Student: The target is an AsnC/Lrp ligand binding domain-containing transcription regulator from Paracoccaceae, possibly just one domain of it. Its site spans a helix, the following loop and nearby strands. The binder is a nanobody, numbered sequentially along its chain.

Target sequence: MRCVFVQFRCQPGKTYNVANDIYDREVVSELYSTSGEYDLIAKIYIPEDADVGHWLTEKLFDIPGISRTLTTMTFRAF

Starting nanobody: QVQLQESGGGLVQAGGSLRLSCAASGTIYNIDRMGWYRQAPGKEREFVAAIFGNGSAGYADSVKGRFTISRDNAKNTVYLQMNSLKPEDTAVYYCAVSKLGSGPEPNKKYWGQGTQVTVSS

Modelled complex:
Amino acid sequence: MRCVFVQFRCQPGKTYNVANDIYDREVVSELYSTSGEYDLIAKIYIPEDADVGHWLTEKLFDIPGISRTLTTMTFRAF
Amino acid sequence: QVQLQESGGGLVQAGGSLRLSCAASGTIYNIDRMGWYRQAPGKEREFVAAIFGNGSAGYADSVKGRFTISRDNAKNTVYLQMNSLKPEDTAVYYCAVSKLGSGPEPNKKYWGQGTQVTVSS
């Protein structure tokens, strides 16, 4: 499993509807509201052999109300 | 294992009010989202409202201004106050909660049995 973080910028007034839809997909480990340029951050584990961009698009990015995303790959301590 | 018990449904005339309750029990320490969905006969189940651990709430457009979701974290209970009810609000109302995931395990959703709400003209 590959761990990634995805930040979501949501359309005005849609943040918690987007968060609800993310929970309904049952694909994130953790989900938080954030301050700053983005509104939500999700911790997600993706199969090692999956295309990350394709996987996220199929599982999450068709949710209405998302205006931007940022995907961050992470590594454990060196 | 989460068990959900809904209550508060019934028959009410248009313009009336009802308050739904749903208590969560079992392994409940990591519940974050609590919410309500509804399903009218011959229609797909649709989102009504959800409230998160931080107290923020989201609503379907069809119920904004008429319905209010709230929660009591000490009792792990979610409420839906339904005002200005219309015949189109007639449906079975389902409680749903989501537990946070653990490591690679994703979040999980649990459903209640549903409670009937009938709004007569």

Tutor: Every judgment about binding here comes from a prediction, and the structures too are computed rather than measured. Each trial mutates the best design so far, called the template.

Student: The first trial is K109H. Binder Lys109 forms a salt bridge with target Asp24 and meets Glu26 through packing and a backbone hydrogen bond. Where does the variant stand relative to the template?

Tutor: Far behind in predicted binding. Histidine keeps the Glu26 contacts but loses the salt bridge, probably because it is shorter and mostly uncharged. Lysine stays.

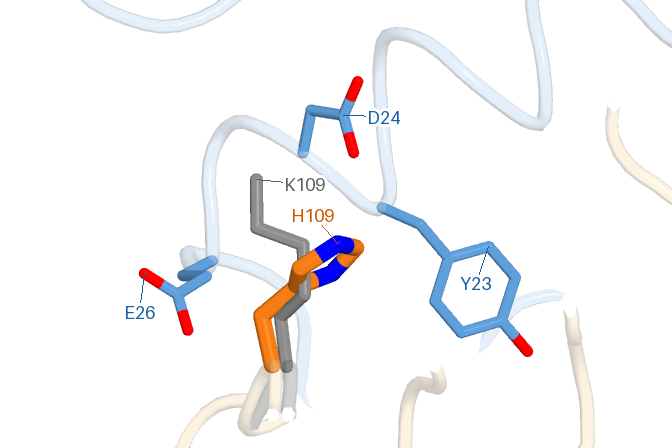
K109H near target Tyr23, Asp24 and Glu26, with the old side chain gray, the new one orange and target residues blue. Each close-up shows one of several predicted models, with close polar atoms joined by dashes; only those that persist from model to model count as bonds in the text.

Student: Binder Gly58, in CDR2, only grazes target Tyr16 and Asn17. True or false: G58L strengthens binding.

Tutor: True, predicted binding improves, and G58L enters the template. Leucine rests against target Tyr16, Asn17 and Asn20, apparently filling space beside the helix that glycine leaves empty. Elsewhere, binder Glu105 gains a backbone hydrogen bond to target Ser29, while binder Tyr37 loses its bond to Asn20.

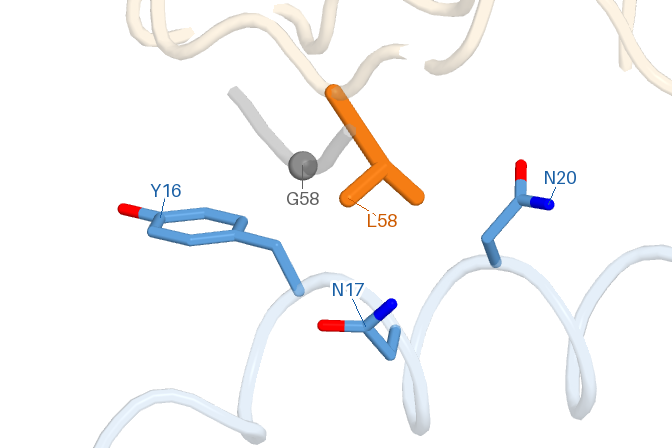
G58L beside target Tyr16, Asn17 and Asn20.

Student: Binder Phe52 lies against Tyr16, Ala19, Asn20 and Tyr23 of the target helix. Does F52M send binding up, down or leave it flat?

Tutor: Sharply down in the prediction, so phenylalanine stays. Methionine finds no lasting contact, and binder Asp32 and Ser98 stop packing against target Tyr23. A broad, rigid ring probably seats this region better than a flexible chain.

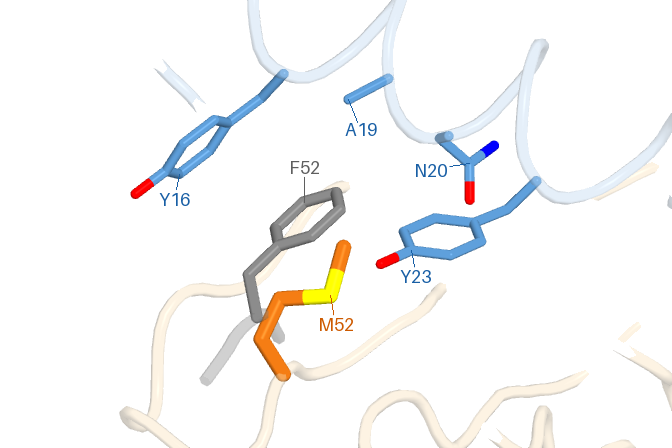
F52M with target Tyr16, Ala19, Asn20 and Tyr23.

Student: Binder Ser56 hydrogen-bonds to target Tyr16, Leu58 covers the helix, and Gly101 pairs backbones with target Ser29. Does S56D/L58D/G101E strengthen binding?

Tutor: No, modelled binding gets much weaker, and the template stands. Asp56 keeps the Tyr16 contacts, Asp58 hydrogen-bonds to target Asn17 and Asn20, and Glu101 still bonds to Ser29, though without the backbone pairing. Stripping water from the added charges may cost more than these bonds repay, but no single mutation can be blamed.

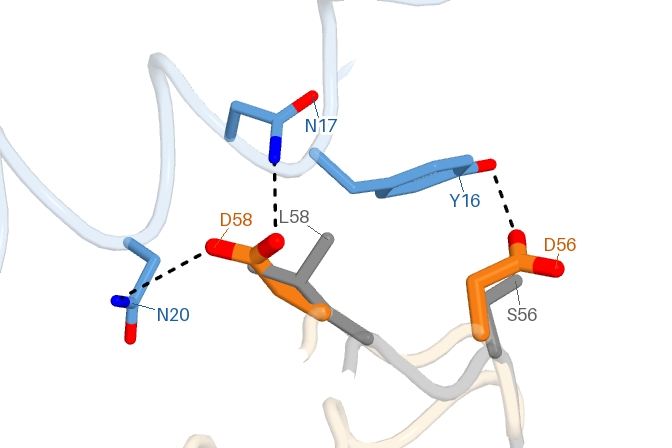
L58D and S56D near target Tyr16, Asn17 and Asn20.

Student: How does S56G/A57T/E105R alter the interaction? Binder Ser56 bonds to and leans on target Tyr16, Ala57 has no stable contact, and Glu105's backbone bonds to target Ser29.

Tutor: The predicted interaction is enhanced, and all three join the template. Yet Gly56 and Thr57 only brush Tyr16, and Arg105 hardly reaches Ser29. The contacts do not explain the gain.

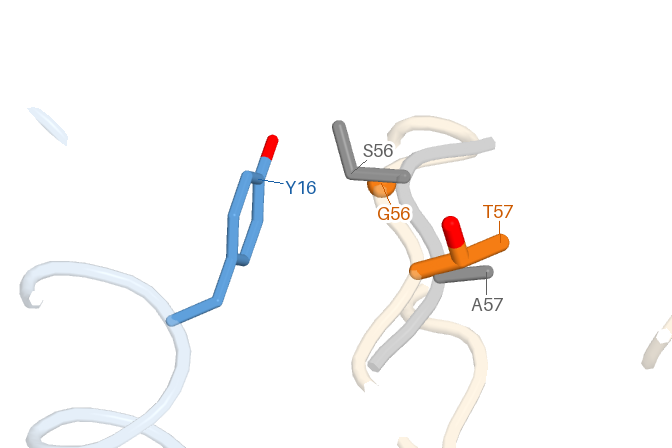
S56G and A57T beside target Tyr16.

Student: Binder Lys109 still bridges to target Asp24 and bonds to Glu26. Where does K109P stand against the template?

Tutor: Far behind, by prediction, so it is dropped. Proline touches Glu26 but has neither a charge for the salt bridge nor a backbone NH to donate. Binder Leu100 and Asn107 also lose hold of target Tyr23. As with histidine, the missing salt bridge is a likely cause.

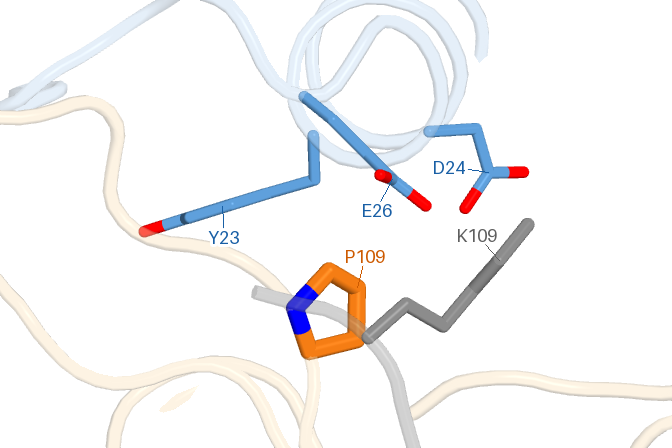
K109P with target Tyr23, Asp24 and Glu26.

Student: Binder Arg33 bonds to target Asn20, lies on Tyr23 and forms a salt bridge with Asp24. Binder Leu58 covers the helix, and Pro104 touches target Met1 and Tyr45. True or false: R33N/L58Y/P104L strengthens binding.

Tutor: False; expected binding is much weaker, and the template stays. No reliable bound arrangement emerges, so the new contacts are unknown. Losing arginine's charge is one possible cause.

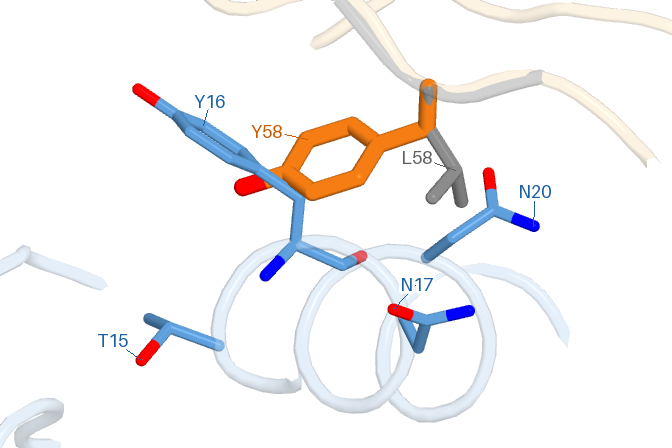
L58Y, overlaid on the template's pose, near target Tyr16, Asn17 and Asn20.

Student: In CDR3, Ser102 skims target Ser29, Gly103's backbone bonds to it, and Pro104 meets target Met1 and Tyr45. Up, down or flat for S102R/G103Y/P104F?

Tutor: Far down in predicted binding, so none is kept. The binder cannot be placed with confidence. Three larger side chains might crowd the target's strands or reshape the loop.

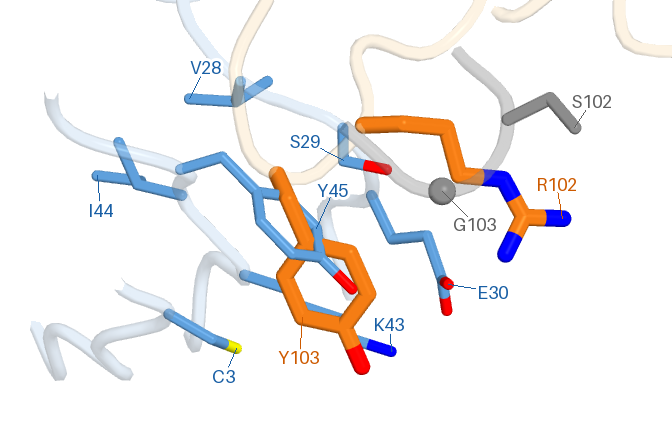
G103Y and S102R, overlaid on the template's pose, near target Ser29, Glu30, Lys43 and Tyr45.

Student: Binder Tyr29, in CDR1, has no consistent contact with the target. Does Y29S strengthen binding?

Tutor: No, computed binding stays about the same, and tyrosine remains. Serine makes no regular contact either, which probably explains the indifference.

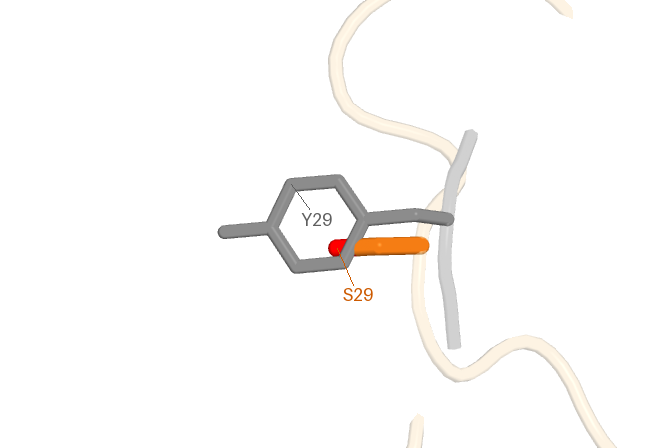
Y29S, with no target residue close enough to draw.

Student: Binder Thr57 brushes target Tyr16, and Leu58 covers the helix. Binder Asn107 hydrogen-bonds to the backbone of target Tyr23, Val27 and Val28. Where does T57A/L58G/N107Q stand?

Tutor: Behind the template in the prediction, so it is set aside. Ala57 still brushes Tyr16, while Gly58 gives up leucine's packing. Gln107 pairs backbones with Val28 but loses asparagine's side-chain bonds. Both losses plausibly matter, despite some new contacts elsewhere.

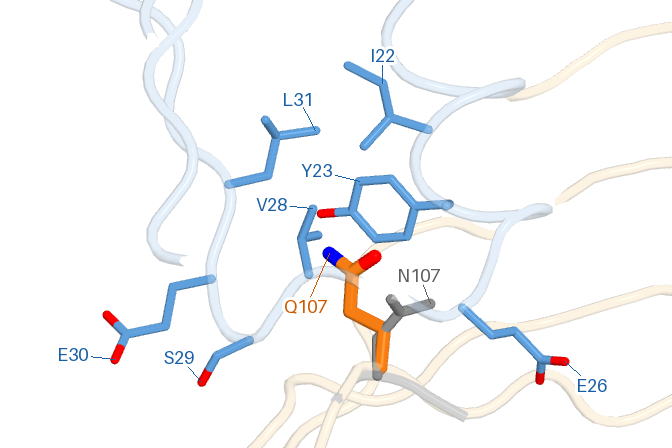
N107Q among target Tyr23, Glu26, Val28 and Ser29.

Student: Binder Ser98 sits against target Tyr23. True or false: S98T strengthens binding.

Tutor: True, modelled binding improves, and S98T joins the template. Threonine touches the same residue, so the contacts alone give no explanation. Its extra methyl group may fit the ring more snugly or steady the base of CDR3.

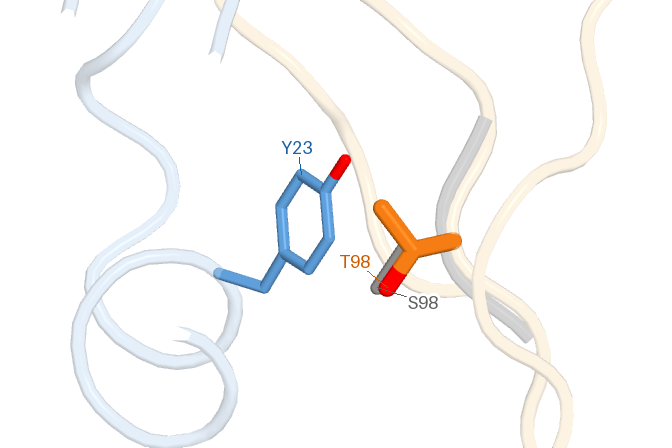
S98T beside target Tyr23.

Student: Binder Leu58 covers the helix, Gly103 bonds to target Ser29, and Pro106 rests on target Val27. Is L58F/G103A/P106L up, down or flat?

Tutor: Steeply down, as predicted binding goes, and the template holds. There is no trustworthy pose to read contacts from. Replacing both a glycine and a proline may disturb CDR3's shape, though the ring at 58 could also contribute.

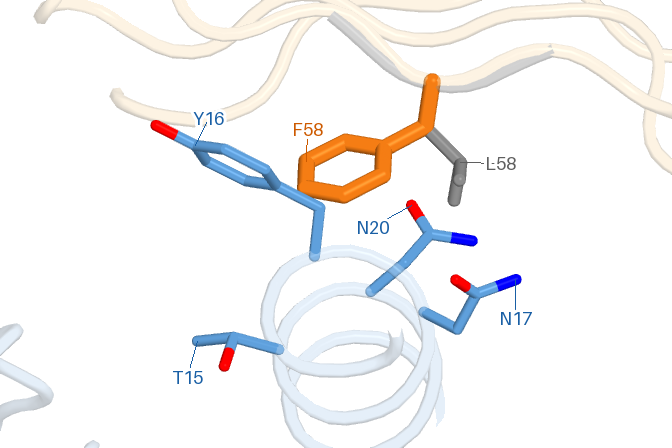
L58F, overlaid on the template's pose, near target Tyr16, Asn17 and Asn20.

Student: Binder Arg105 has only a glancing contact with target Ser29. Does R105K strengthen binding?

Tutor: No, predicted binding is essentially unchanged, so arginine stays. Lysine is just as marginal at Ser29 and carries the same charge, so the target probably sees little difference.

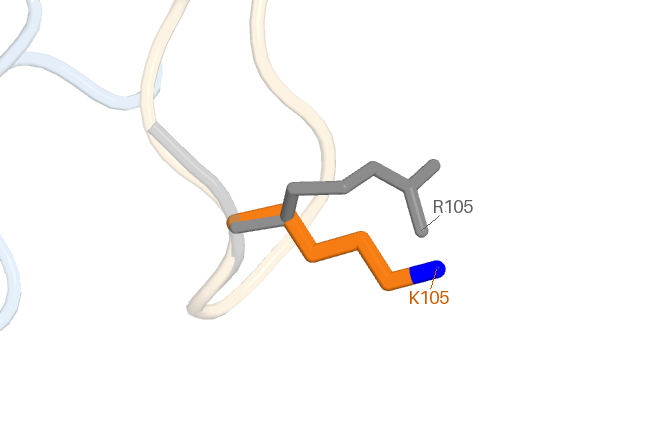
R105K, with no target residue near enough to show.

Student: Binder Leu58 covers the helix, Leu100 leans on target Tyr23, and Asn107 bonds to the target backbone at Tyr23, Val27 and Val28. How does L58I/L100V/N107T alter the interaction?

Tutor: The computed interaction is diminished, and none is carried forward. Ile58 keeps the helix contacts, but Val100 scarcely reaches Tyr23. Thr107 holds Val28 and touches Tyr23, yet loses the hydrogen bonds to Tyr23 and Val27. Shorter reach at binder positions 100 and 107 is a plausible cause.

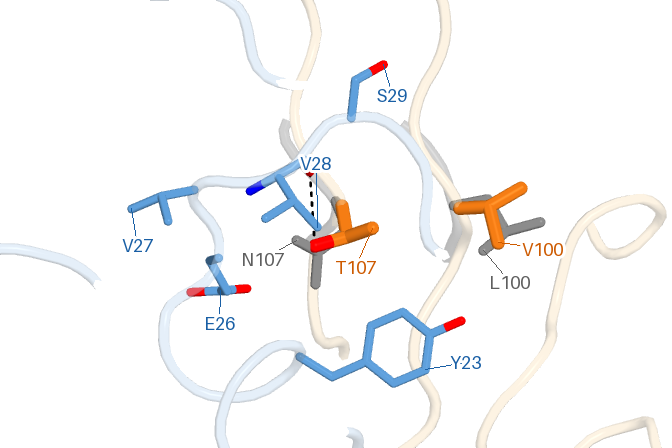
N107T and L100V with target Tyr23, Val27, Val28 and Ser29.

Student: Binder Thr57 grazes target Tyr16, Pro106 rests on target Val27, and Asn107 grips the target's backbone. Where does T57I/P106I/N107Y stand?

Tutor: Far behind in expected binding, leaving the template unchanged. The complex is too uncertain to assign contacts. Tyrosine probably cannot fit where asparagine bonds, but its effect is not isolated.

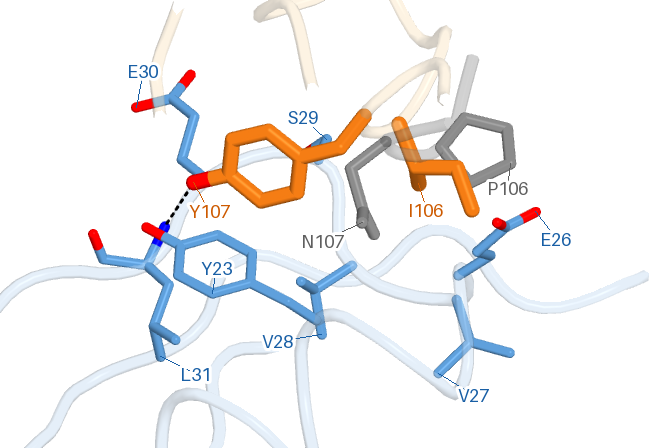
N107Y and P106I near target Tyr23, Glu26, Val27 and Val28.

Student: Binder Gly101 shares a backbone-to-backbone hydrogen bond with target Ser29. True or false: G101K strengthens binding.

Tutor: False; predicted binding gets weaker, so glycine stays. Lysine loses that bond and only skims Ser29. Glutamate here also lost the backbone pairing, suggesting that it needs glycine's small size or conformational freedom.

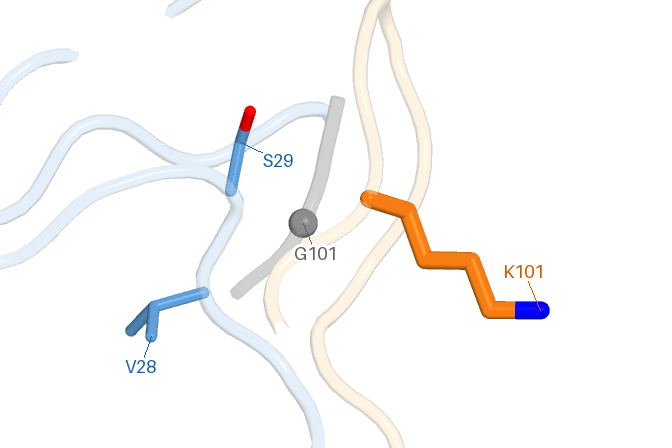
G101K beside target Val28 and Ser29.

Student: Binder Gly103 also bonds to target Ser29 through its backbone. Up, down or flat for G103L?

Tutor: Down by a large margin in the prediction, and glycine is retained. Leucine gains packing against target Tyr45 but loses the Ser29 bond. New contacts elsewhere, including one from binder Arg105's backbone to Ser29, do not compensate. A side chain here probably shifts the loop out of its close fit.

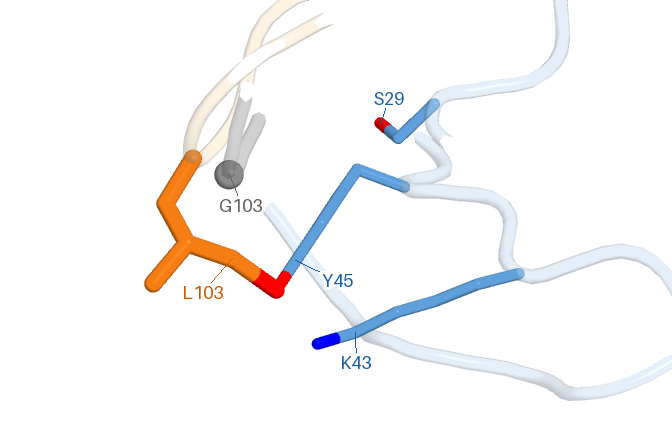
G103L with target Ser29, Lys43 and Tyr45.

Student: Binder Phe52 touches target Tyr16, Asn20 and Tyr23, Leu58 shares that helix, and Pro106 meets target Val27. Does F52L/L58Y/P106E strengthen binding?

Tutor: No, modelled binding is much weaker, and the template stands. No dependable pose is available to show why. Losing the Phe52 ring may contribute, as it seems to in F52M, but the other mutations could too.

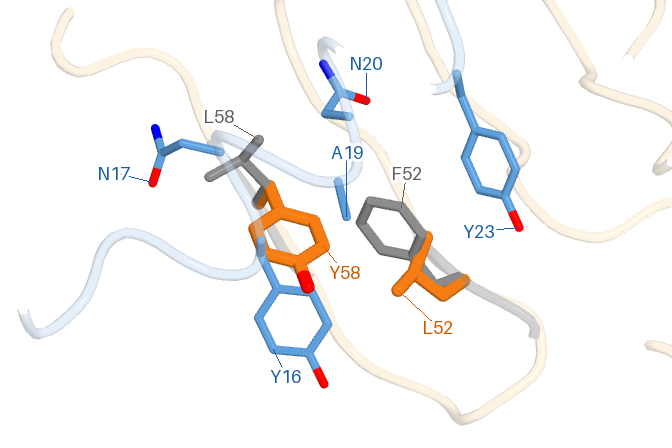
L58Y and F52L, overlaid on the template's pose, near target Tyr16, Asn17, Asn20 and Tyr23.

Student: Which design is best overall?

Tutor: The one carrying S56G/A57T/G58L/S98T/E105R. It is predicted to bind far better than the start, with a confidently modelled interface.

Final sequence: QVQLQESGGGLVQAGGSLRLSCAASGTIYNIDRMGWYRQAPGKEREFVAAIFGNGGTLYADSVKGRFTISRDNAKNTVYLQMNSLKPEDTAVYYCAVTKLGSGPRPNKKYWGQGTQVTVSS

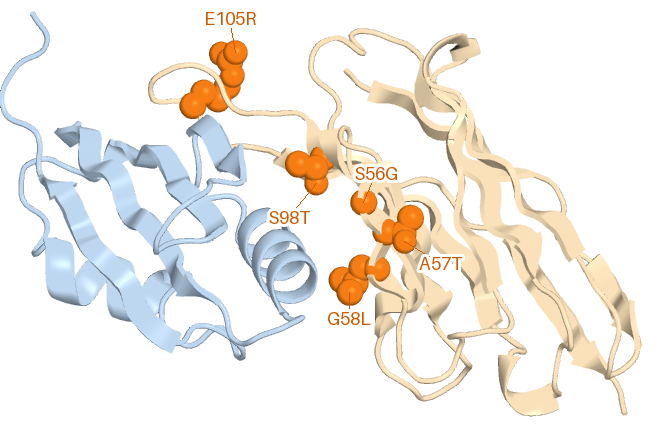
The final complex, with the target pale blue, the binder pale orange and side chains that differ from the start as orange spheres.

Student: What does this target want from a binder?

Tutor: Along the target helix, the predictions favor close packing, with an aromatic ring at binder position 52 and leucine at 58. Around target Tyr23, they favor threonine at binder position 98, alongside Leu100 and the unvaried Asp32. Target Asp24 is met by positive charges from binder Arg33 and Lys109, with the clearer evidence for lysine.

Along the target's loop and strand, they favor a CDR3 that lies close enough to hydrogen-bond: Gly101 and Gly103 at target Ser29, and the short amide of Asn107 against the target's backbone. Binder Pro104 and Pro106 add packing on target Tyr45 and Val27, though these prolines and Asn107 are tested only in combinations. S56G/A57T/E105R is likewise favored only as a set.

The predictions argue against giving those CDR3 glycines long side chains, removing the Phe52 ring or the Lys109 salt bridge, and placing acids together at binder positions 56, 58 and 101.